# Designing a minibinder against D,D-heptose 1,7-bisphosphate phosphatase

The target is D,D-heptose 1,7-bisphosphate phosphatase.

Target sequence: MPLSARPPAAVLFDRDGTLIHDVPYNSDPERVEPVAGARKALDRLRAEGIPVGIVTNQSGVARGLIAPEALRAVNDRVDALLGPFDVWEICPHDDGDHCGCRKPAPGLVLRAARRLGVRPEDCVVIGDIGRDVEAARAAGARGILVPTPVTLPEEVEAAPEVAPDLAAALDLVLGEFRSELRMKRA

Starting binder sequence: MTENEKKLTVIFRKYKGDDDYVFRVLEILKKKGGNEEKLKKLVERLEEEFEKKALTKEEIKKIINEIANE

Modelled complex:
């Protein structure tokens, strides 16, 4: 197997269940809690000069369960704890809206790549359920699943790459690149 | 999320392909006076019924009503 994949041009994260613990329809910034290792994972990417972004479905907006200003306040808290993020892509729709952005559709990933000036195929998408990986695949990006208790066994089986946590996911993202650097240092 | 809310989410993701209807199920149960014990019973009943066949939204509502009225 060839070792030397180029480092990704960007890494895009799901928000809920991946960077922060999932609080369904959260409108309270004080309930934002980063997942263990999230800041360290983001800082590893930043140290490599790799842009980071968020791609998130927020159907609570369409359903009237989350006011837009409350969503902004929650996302501002995420940014304070884990930011800065180079791009935020948010789908406010539910399944009845037939939009192109709600994951597993690729629109959020495609828009993030466009705003960053990179090709979608040079992006990695990290999320906790199958629709994150499917959005990546539909966009031509690389997908890595980091499961949570709500992740289905069949989603794990179907994912092209699975890591037990964000640290391991970043090892997959950076390992081919870091392996080449380690050889030069040896 | 509570443990039973997570289980409900898993059931819907497994059998319906997404968890979008979970919010409605919780809303209906709460409106009918449901509590955590009734949610646990609902989770168990829905898992049993989904193993038998695909359920429509109307069939799911019927099951919620039955559990709520226990």
């Amino acid at each position: 197997m060839p070792l030397s994949a180029r480092p990704p041009a960007a890494v895009l994260f799901d928000r809920d269940g991946t960077l922060i613990h999932d609080v369904p329809y959260n409108s309270d910034p004080e309930r934002v809690e980063p997942v263990a290792g999230a800041r360290k994972a983001l800082d590893r990417l930043r140290a490599e000069g790799i842009p980071v972004g968020i791609v998130t479905n927020q159907s609570g907006v369409a359903r009237g369960l989350i006011a837009p200003e409350a969503l902004r306040a929650v996302n501002d808290r995420v940014d304070a704890l884990l930011g800065p993020f180079d791009v935020w892509e948010i789908c406010p729709h539910d399944d009845g809206d037939h939009c192109g952005c709600r994951k597993p559709a690729p629109g959020l990933v495609l828009r993030a790549a466009r705003r960053l000036g990179v090709r979608p195929e040079d992006c990695v998408v990290i999320g906790d359920i199958g629709r994150d990986v499917e959005a990546a695949r539909a966009a031509g990006a690389r997908g890595i699943l980091v499961p949570t208790p709500v992740t289905l066994p069949e989603e794990v089986e179907a994912a092209p790459e699975v890591a037990p946590d964000l640290a391991a996911a970043l090892d997959l993202v950076l390992g081919e690149f870091r392996s080449e650097l380690r050889m030069k240092r040896a | 999320m509570t443990e039973n809310e997570k289980k409900l989410t898993v059931i819907f993701r497994k059998y319906k392909g997404d968890d979008d209807y979970v919010f409605r199920v919780l809303e209906i149960l709460k409106k009918k006076g449901g509590n955590e014990e009734k949610l646990k019973k609902l989770v168990e009943r829905l898992e049993e019924e989904f193993e038998k066949k695909a359920l429509t939204k109307e069939e799911i509502k019927k099951i919620i009503n039955e559990i709520a009225n226990e």

All structures and binding effects described here come from computation rather than measurement.

## Trial 1

Q: What do V22T in the binder's helix 2 and L42V in helix 3 do?

A: The variant performs about the same in silico, so the starting design remains the current lead. Neither position holds a steady contact with the target before or after, although binder Asp20 gains a hydrogen bond to target Tyr25.

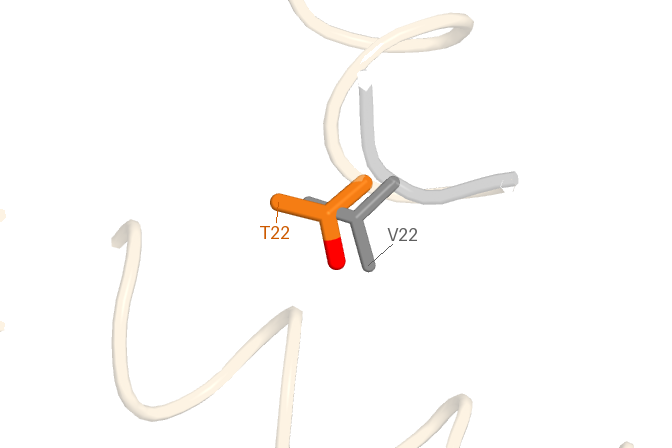
V22T, with the old binder overlaid on the new pose, in the close-up colours: old side chain gray, new orange, and target residues (none near enough here) blue. Each close-up shows one of several predicted models, with close polar atoms joined by dashes; the discussion ignores those that don't recur across predictions.

## Trial 2

Q: What about V10M and R13E in helix 1, with D20K in the following loop?

A: This is expected to be a weaker binder and is dropped. In the current lead, Arg13 forms a salt bridge with target Glu155, and Asp20 pairs with target Arg63 and Arg102. Reversing both charges probably turns attraction into repulsion, but the variant cannot be placed reliably, so its contacts are unknown.

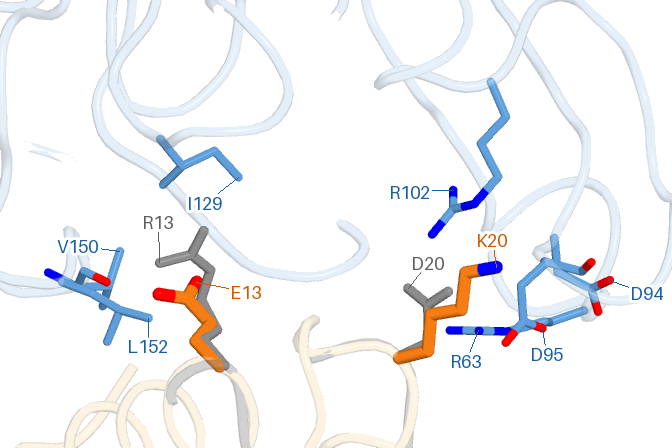
D20K and R13E, overlaid on the earlier pose, near target Arg63, Arg102, Ile129 and Val150.

## Trial 3

Q: How do K6I in helix 1 and K32L in helix 2 fare?

A: The pair is strongly favored by the calculation and becomes the current lead. Binder Lys6 rested against target Val150, whereas Ile6 meets target Pro149, a plausible partner for a nonpolar side chain. Binder Asp20 also gains a hydrogen bond to target Ser59. Position 32 makes no lasting contact either way, but the two substitutions' contributions cannot be separated.

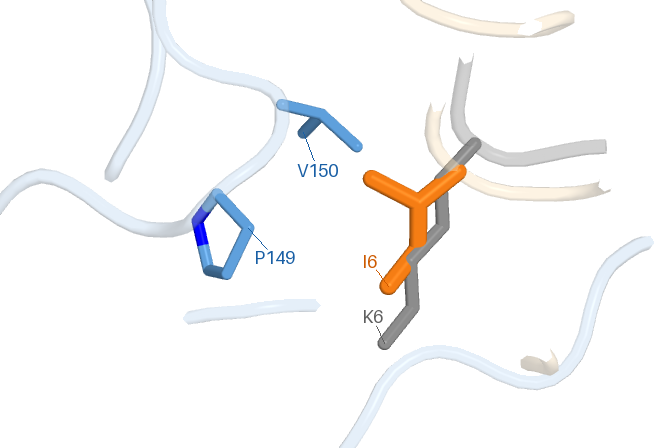
K6I beside target Pro149 and Val150.

## Trial 4

Q: What happens with D19S in the loop and V22T in helix 2?

A: The variant underperforms in silico and is set aside. Binder Asp19 only grazed target Arg131, while Ser19 hydrogen-bonds to target Asp95, and Thr22 now lies against target Pro24 and Tyr25. Binder Asp20 loses its backbone hydrogen bond to Tyr25, but the contact changes are mostly gains and do not readily explain the decline.

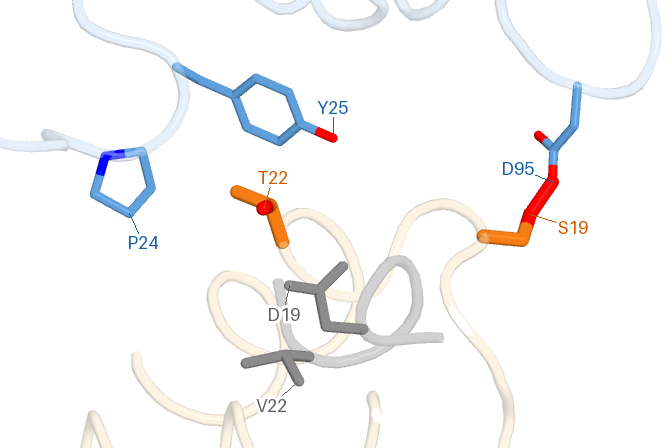
D19S and V22T near target Pro24, Tyr25 and Asp95, with the old binder overlaid on the new pose.

## Trial 5

Q: What follows from R13W in helix 1 and D20E in the loop?

A: They are expected to reduce affinity sharply and are discarded. No dependable pose emerges. Tryptophan cannot replace Arg13's salt bridge to target Glu155. Glutamate keeps Asp20's charge, but its extra length may fit poorly among target Ser59, Arg63 and Arg102. Either change could be responsible.

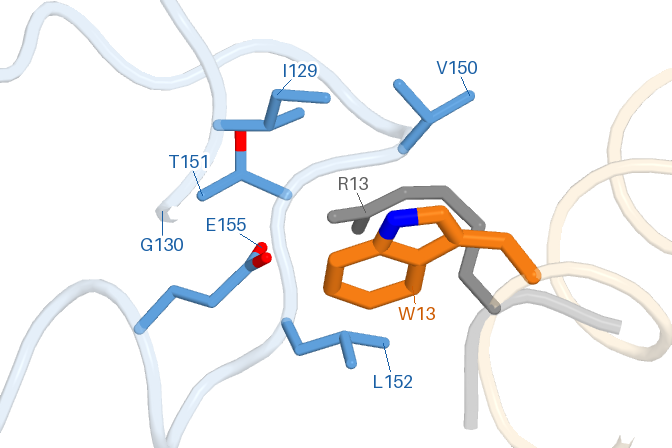
R13W, overlaid on the earlier pose, among target Ile129, Val150, Leu152 and Glu155.

## Trial 6

Q: What if methionine enters helices 1 and 2, through V10M and F23M?

A: The result is inferior by the score, and the current lead stands. Binder Met10 extends beyond target Val150 to Leu152 and Pro153, while Met23 keeps Phe23's contact with target Tyr25 but loses Leu65. The pose also shifts, bringing binder Asp18 near target Glu155 and binder Asp19 near target Asp95. Lost aromatic packing and these like-charge pairings may outweigh the added contacts.

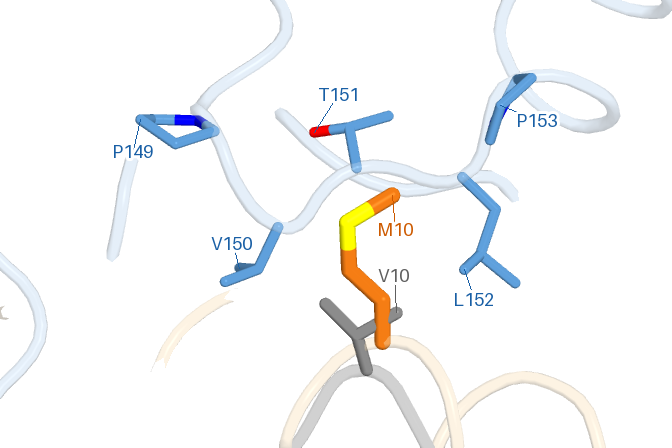
V10M beside target Val150, Leu152 and Pro153.

## Trial 7

Q: How does D19S in the loop combine with L26Y in helix 2 and L42V in helix 3?

A: This design is expected to be a stronger binder and becomes the current lead. Binder Leu26 had no stable partner, but Tyr26 reaches target Pro24, Tyr25 and Leu65, a surface that plausibly suits a large ring. Binder Ser19 hydrogen-bonds to target Asp95 and makes a backbone hydrogen bond with Arg102. The backbone bond to target Tyr25 passes from binder Asp20 to Phe23. No trial isolates which substitution brings the gain.

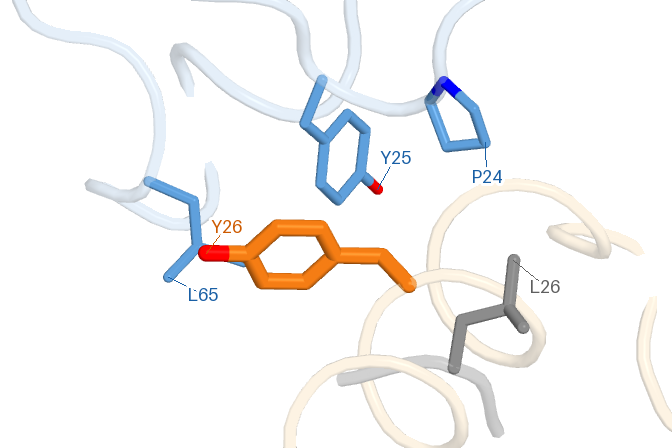
L26Y near target Pro24, Tyr25 and Leu65, with the old binder overlaid on the new pose.

## Trial 8

Q: What is the effect of K16F in helix 1 and K57D in helix 4?

A: The variant is roughly level by the score, and neither substitution is kept. Both positions lack steady target contacts before and after, which probably explains why such different chemistry matters so little.

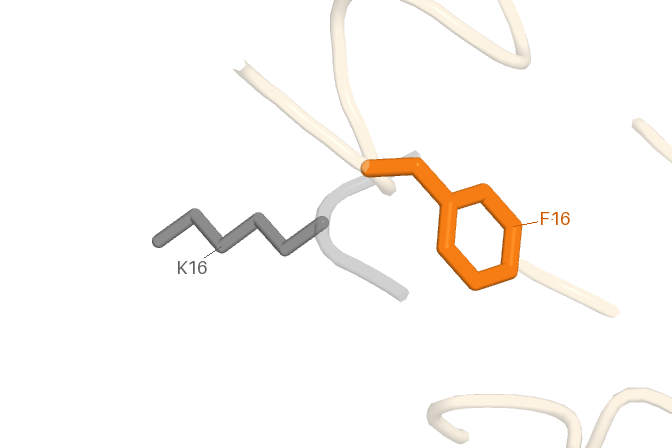
K16F, with no target residue near enough to draw.

## Trial 9

Q: What comes of I6V in helix 1 and D20H in the loop?

A: The pair is disfavored by the calculation and is left behind. Binder Val6 still touches target Pro149. His20 hydrogen-bonds to target Arg63 and Asp95, but gives up Asp20's bond to Ser59 and its salt bridges to Arg63 and Arg102. A largely neutral ring seems a poor replacement for a carboxylate beside these arginines.

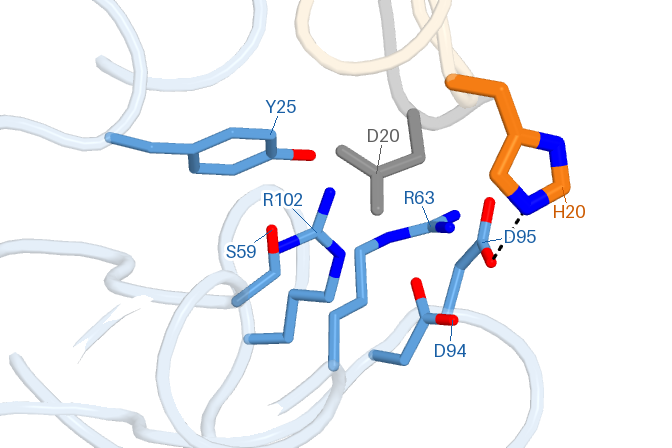
D20H among target Ser59, Arg63, Asp95 and Arg102.

## Trial 10

Q: How about K16A in helix 1, with F23I and Y26M in helix 2?

A: This variant underperforms by a wide margin in silico and is dropped. Binder Ile23 retains target Tyr25 and Leu65 but loses the Arg63 contact and the backbone hydrogen bond to Tyr25. Met26 no longer reaches Leu65. Position 16 stays out of contact, so removing the aromatic rings is the likelier cause.

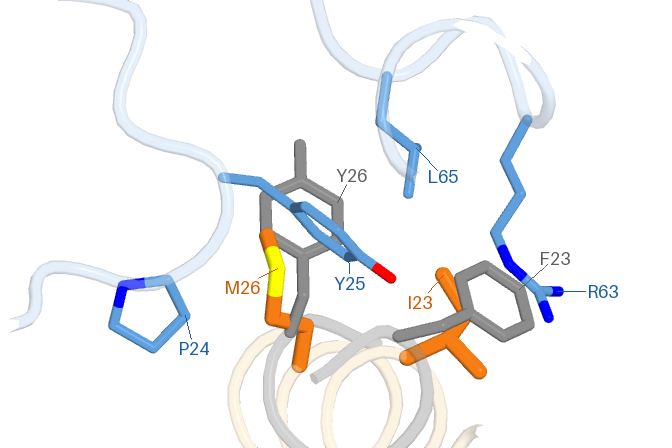
F23I and Y26M beside target Pro24, Tyr25, Arg63 and Leu65.

## Trial 11

Q: What do M1K at the N-terminus and R13V in helix 1 produce?

A: The design is expected to be a much weaker binder and is not kept. Its placement on the target is uncertain. Binder Met1 only brushed the target, whereas Arg13 lay against target Ile129, Val150 and Leu152, hydrogen-bonded to the Val150 backbone and paired with Glu155. Valine lacks both the reach and the charge, making R13V the more likely cause.

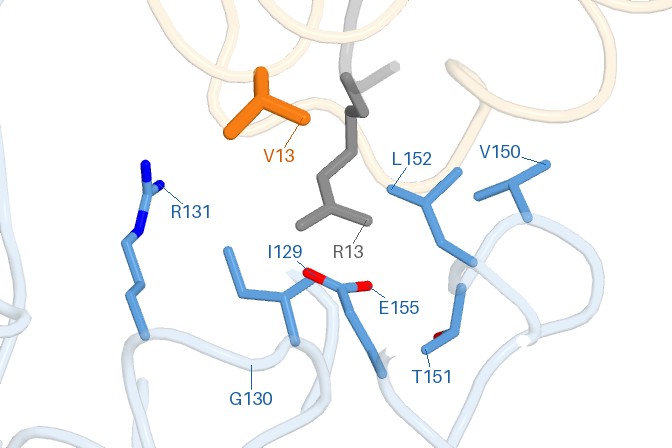
R13V near target Ile129, Val150, Leu152 and Glu155.

## Trial 12

Q: How do T9S in helix 1, D18T in the loop and F23W in helix 2 perform?

A: Together they are far inferior by the score, so the current lead stays. Binder Ser9 still meets target Val150, and Thr18 removes a negative charge near target Asp95. Trp23 preserves Phe23's contacts except for target Leu65. The bulkier ring may fit less well, though these modest changes do not fully explain so large a drop.

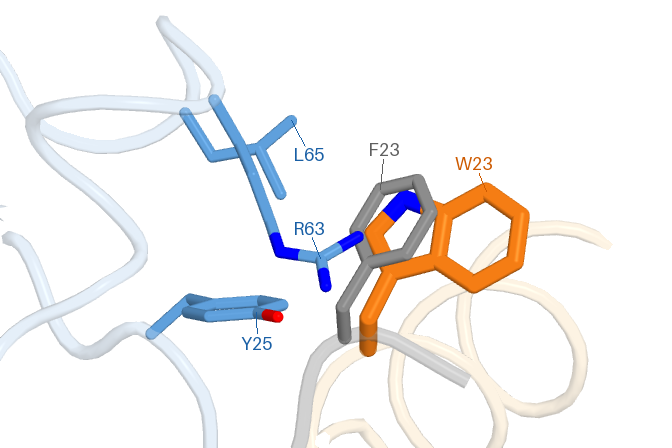
F23W beside target Tyr25, Arg63 and Leu65.

## Trial 13

Q: What about M1H at the N-terminus, S19W in the loop and F23D in helix 2?

A: The combination is heavily disfavored by the calculation and is discarded. Binder His1 gains a hydrogen bond to the backbone of target Asp22, but Trp19 loses serine's bonds to target Asp95 and Arg102. Asp23 only skims target Tyr25, Arg63 and Leu65, suggesting that a small charged group cannot cover this patch as phenylalanine does.

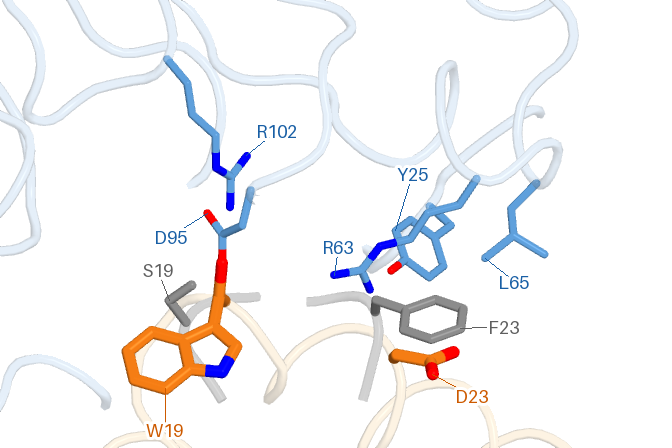
F23D and S19W with target Tyr25, Arg63, Leu65, Asp95 and Arg102.

## Trial 14

Q: What happens with R13F and K14W in helix 1, plus Y26I in helix 2?

A: They are expected to reduce affinity greatly, and none is carried forward. Without a trustworthy pose, only the old contacts offer clues. The binder gives up Arg13, which paired with target Glu155, along with Lys14, which leaned on target Leu152, and the Tyr26 ring. Both helices may therefore lose their hold at once.

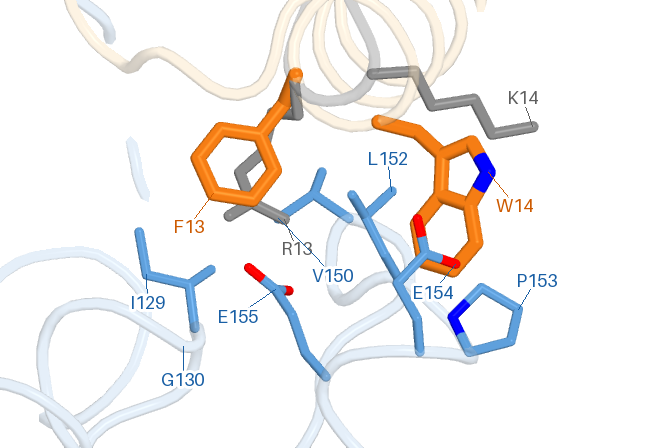
R13F and K14W, overlaid on the earlier pose, near target Ile129, Val150, Leu152 and Glu155.

## Trial 15

Q: What results from S19E in the loop, V22T in helix 2 and E48K in helix 3?

A: The variant outperforms the current lead in silico and replaces it. Binder Glu19 loses serine's hydrogen bonds to target Asp95 and Arg102, Thr22 keeps target Tyr25 but not Pro24, and position 48 remains out of contact. Meanwhile, binder Asp20 gains packing against target Arg63 and a backbone hydrogen bond to Asp95. The loop may sit better, but the contacts do not clearly explain the gain.

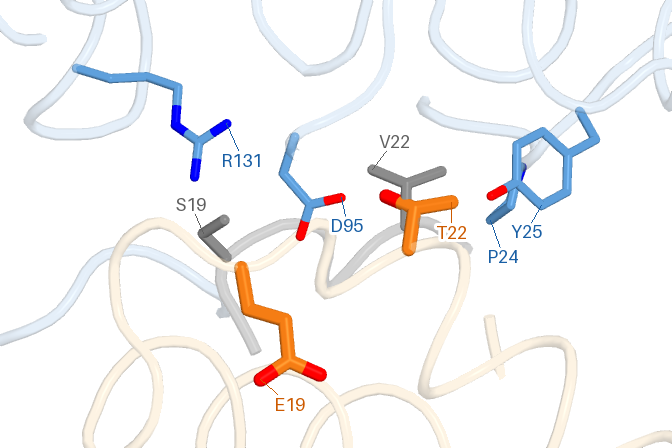
V22T and S19E near target Pro24, Tyr25, Asp95 and Arg131.

## The resulting design

The best design comes from trial 15 and is expected to be a far stronger binder than the start. It carries K6I, D19E, V22T, L26Y, K32L, L42V and E48K, and its interface is predicted with confidence.

Final sequence: MTENEIKLTVIFRKYKGDEDYTFRVYEILKKLGGNEEKLKKVVERLEKEFEKKALTKEEIKKIINEIANE

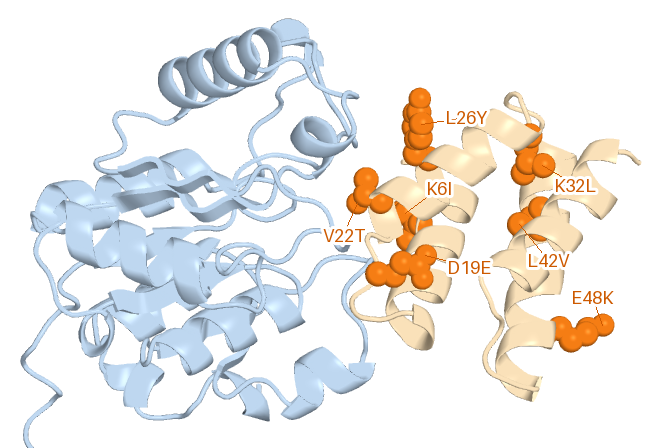
The final complex, with the target pale blue, the binder pale orange and side chains that differ from the start as orange spheres.

## What this target wants from a binder

On helix 1, the predictions favor Arg13, whose long chain lies against target Ile129 and Leu152 while it bonds to Glu155 and the Val150 backbone. Nearby, binder Ile6, Thr9 and Val10 cover target Pro149 and Val150 with compact side chains.

In the loop, they favor the short, acidic Asp20 beside target Ser59 and Arg63. Position 19 is more flexible, with both serine and glutamate appearing in improved designs.

On helix 2, they favor aromatic Phe23 and Tyr26 against target Tyr25 and Leu65. Binder Tyr21 also meets target Ile129 and Arg131, though no trial varies it.

The changes to avoid are removing the charge at position 13, altering the charge or length at position 20, and replacing the rings at positions 23 and 26. Every variant that does so is predicted to be worse, although each also carries other substitutions.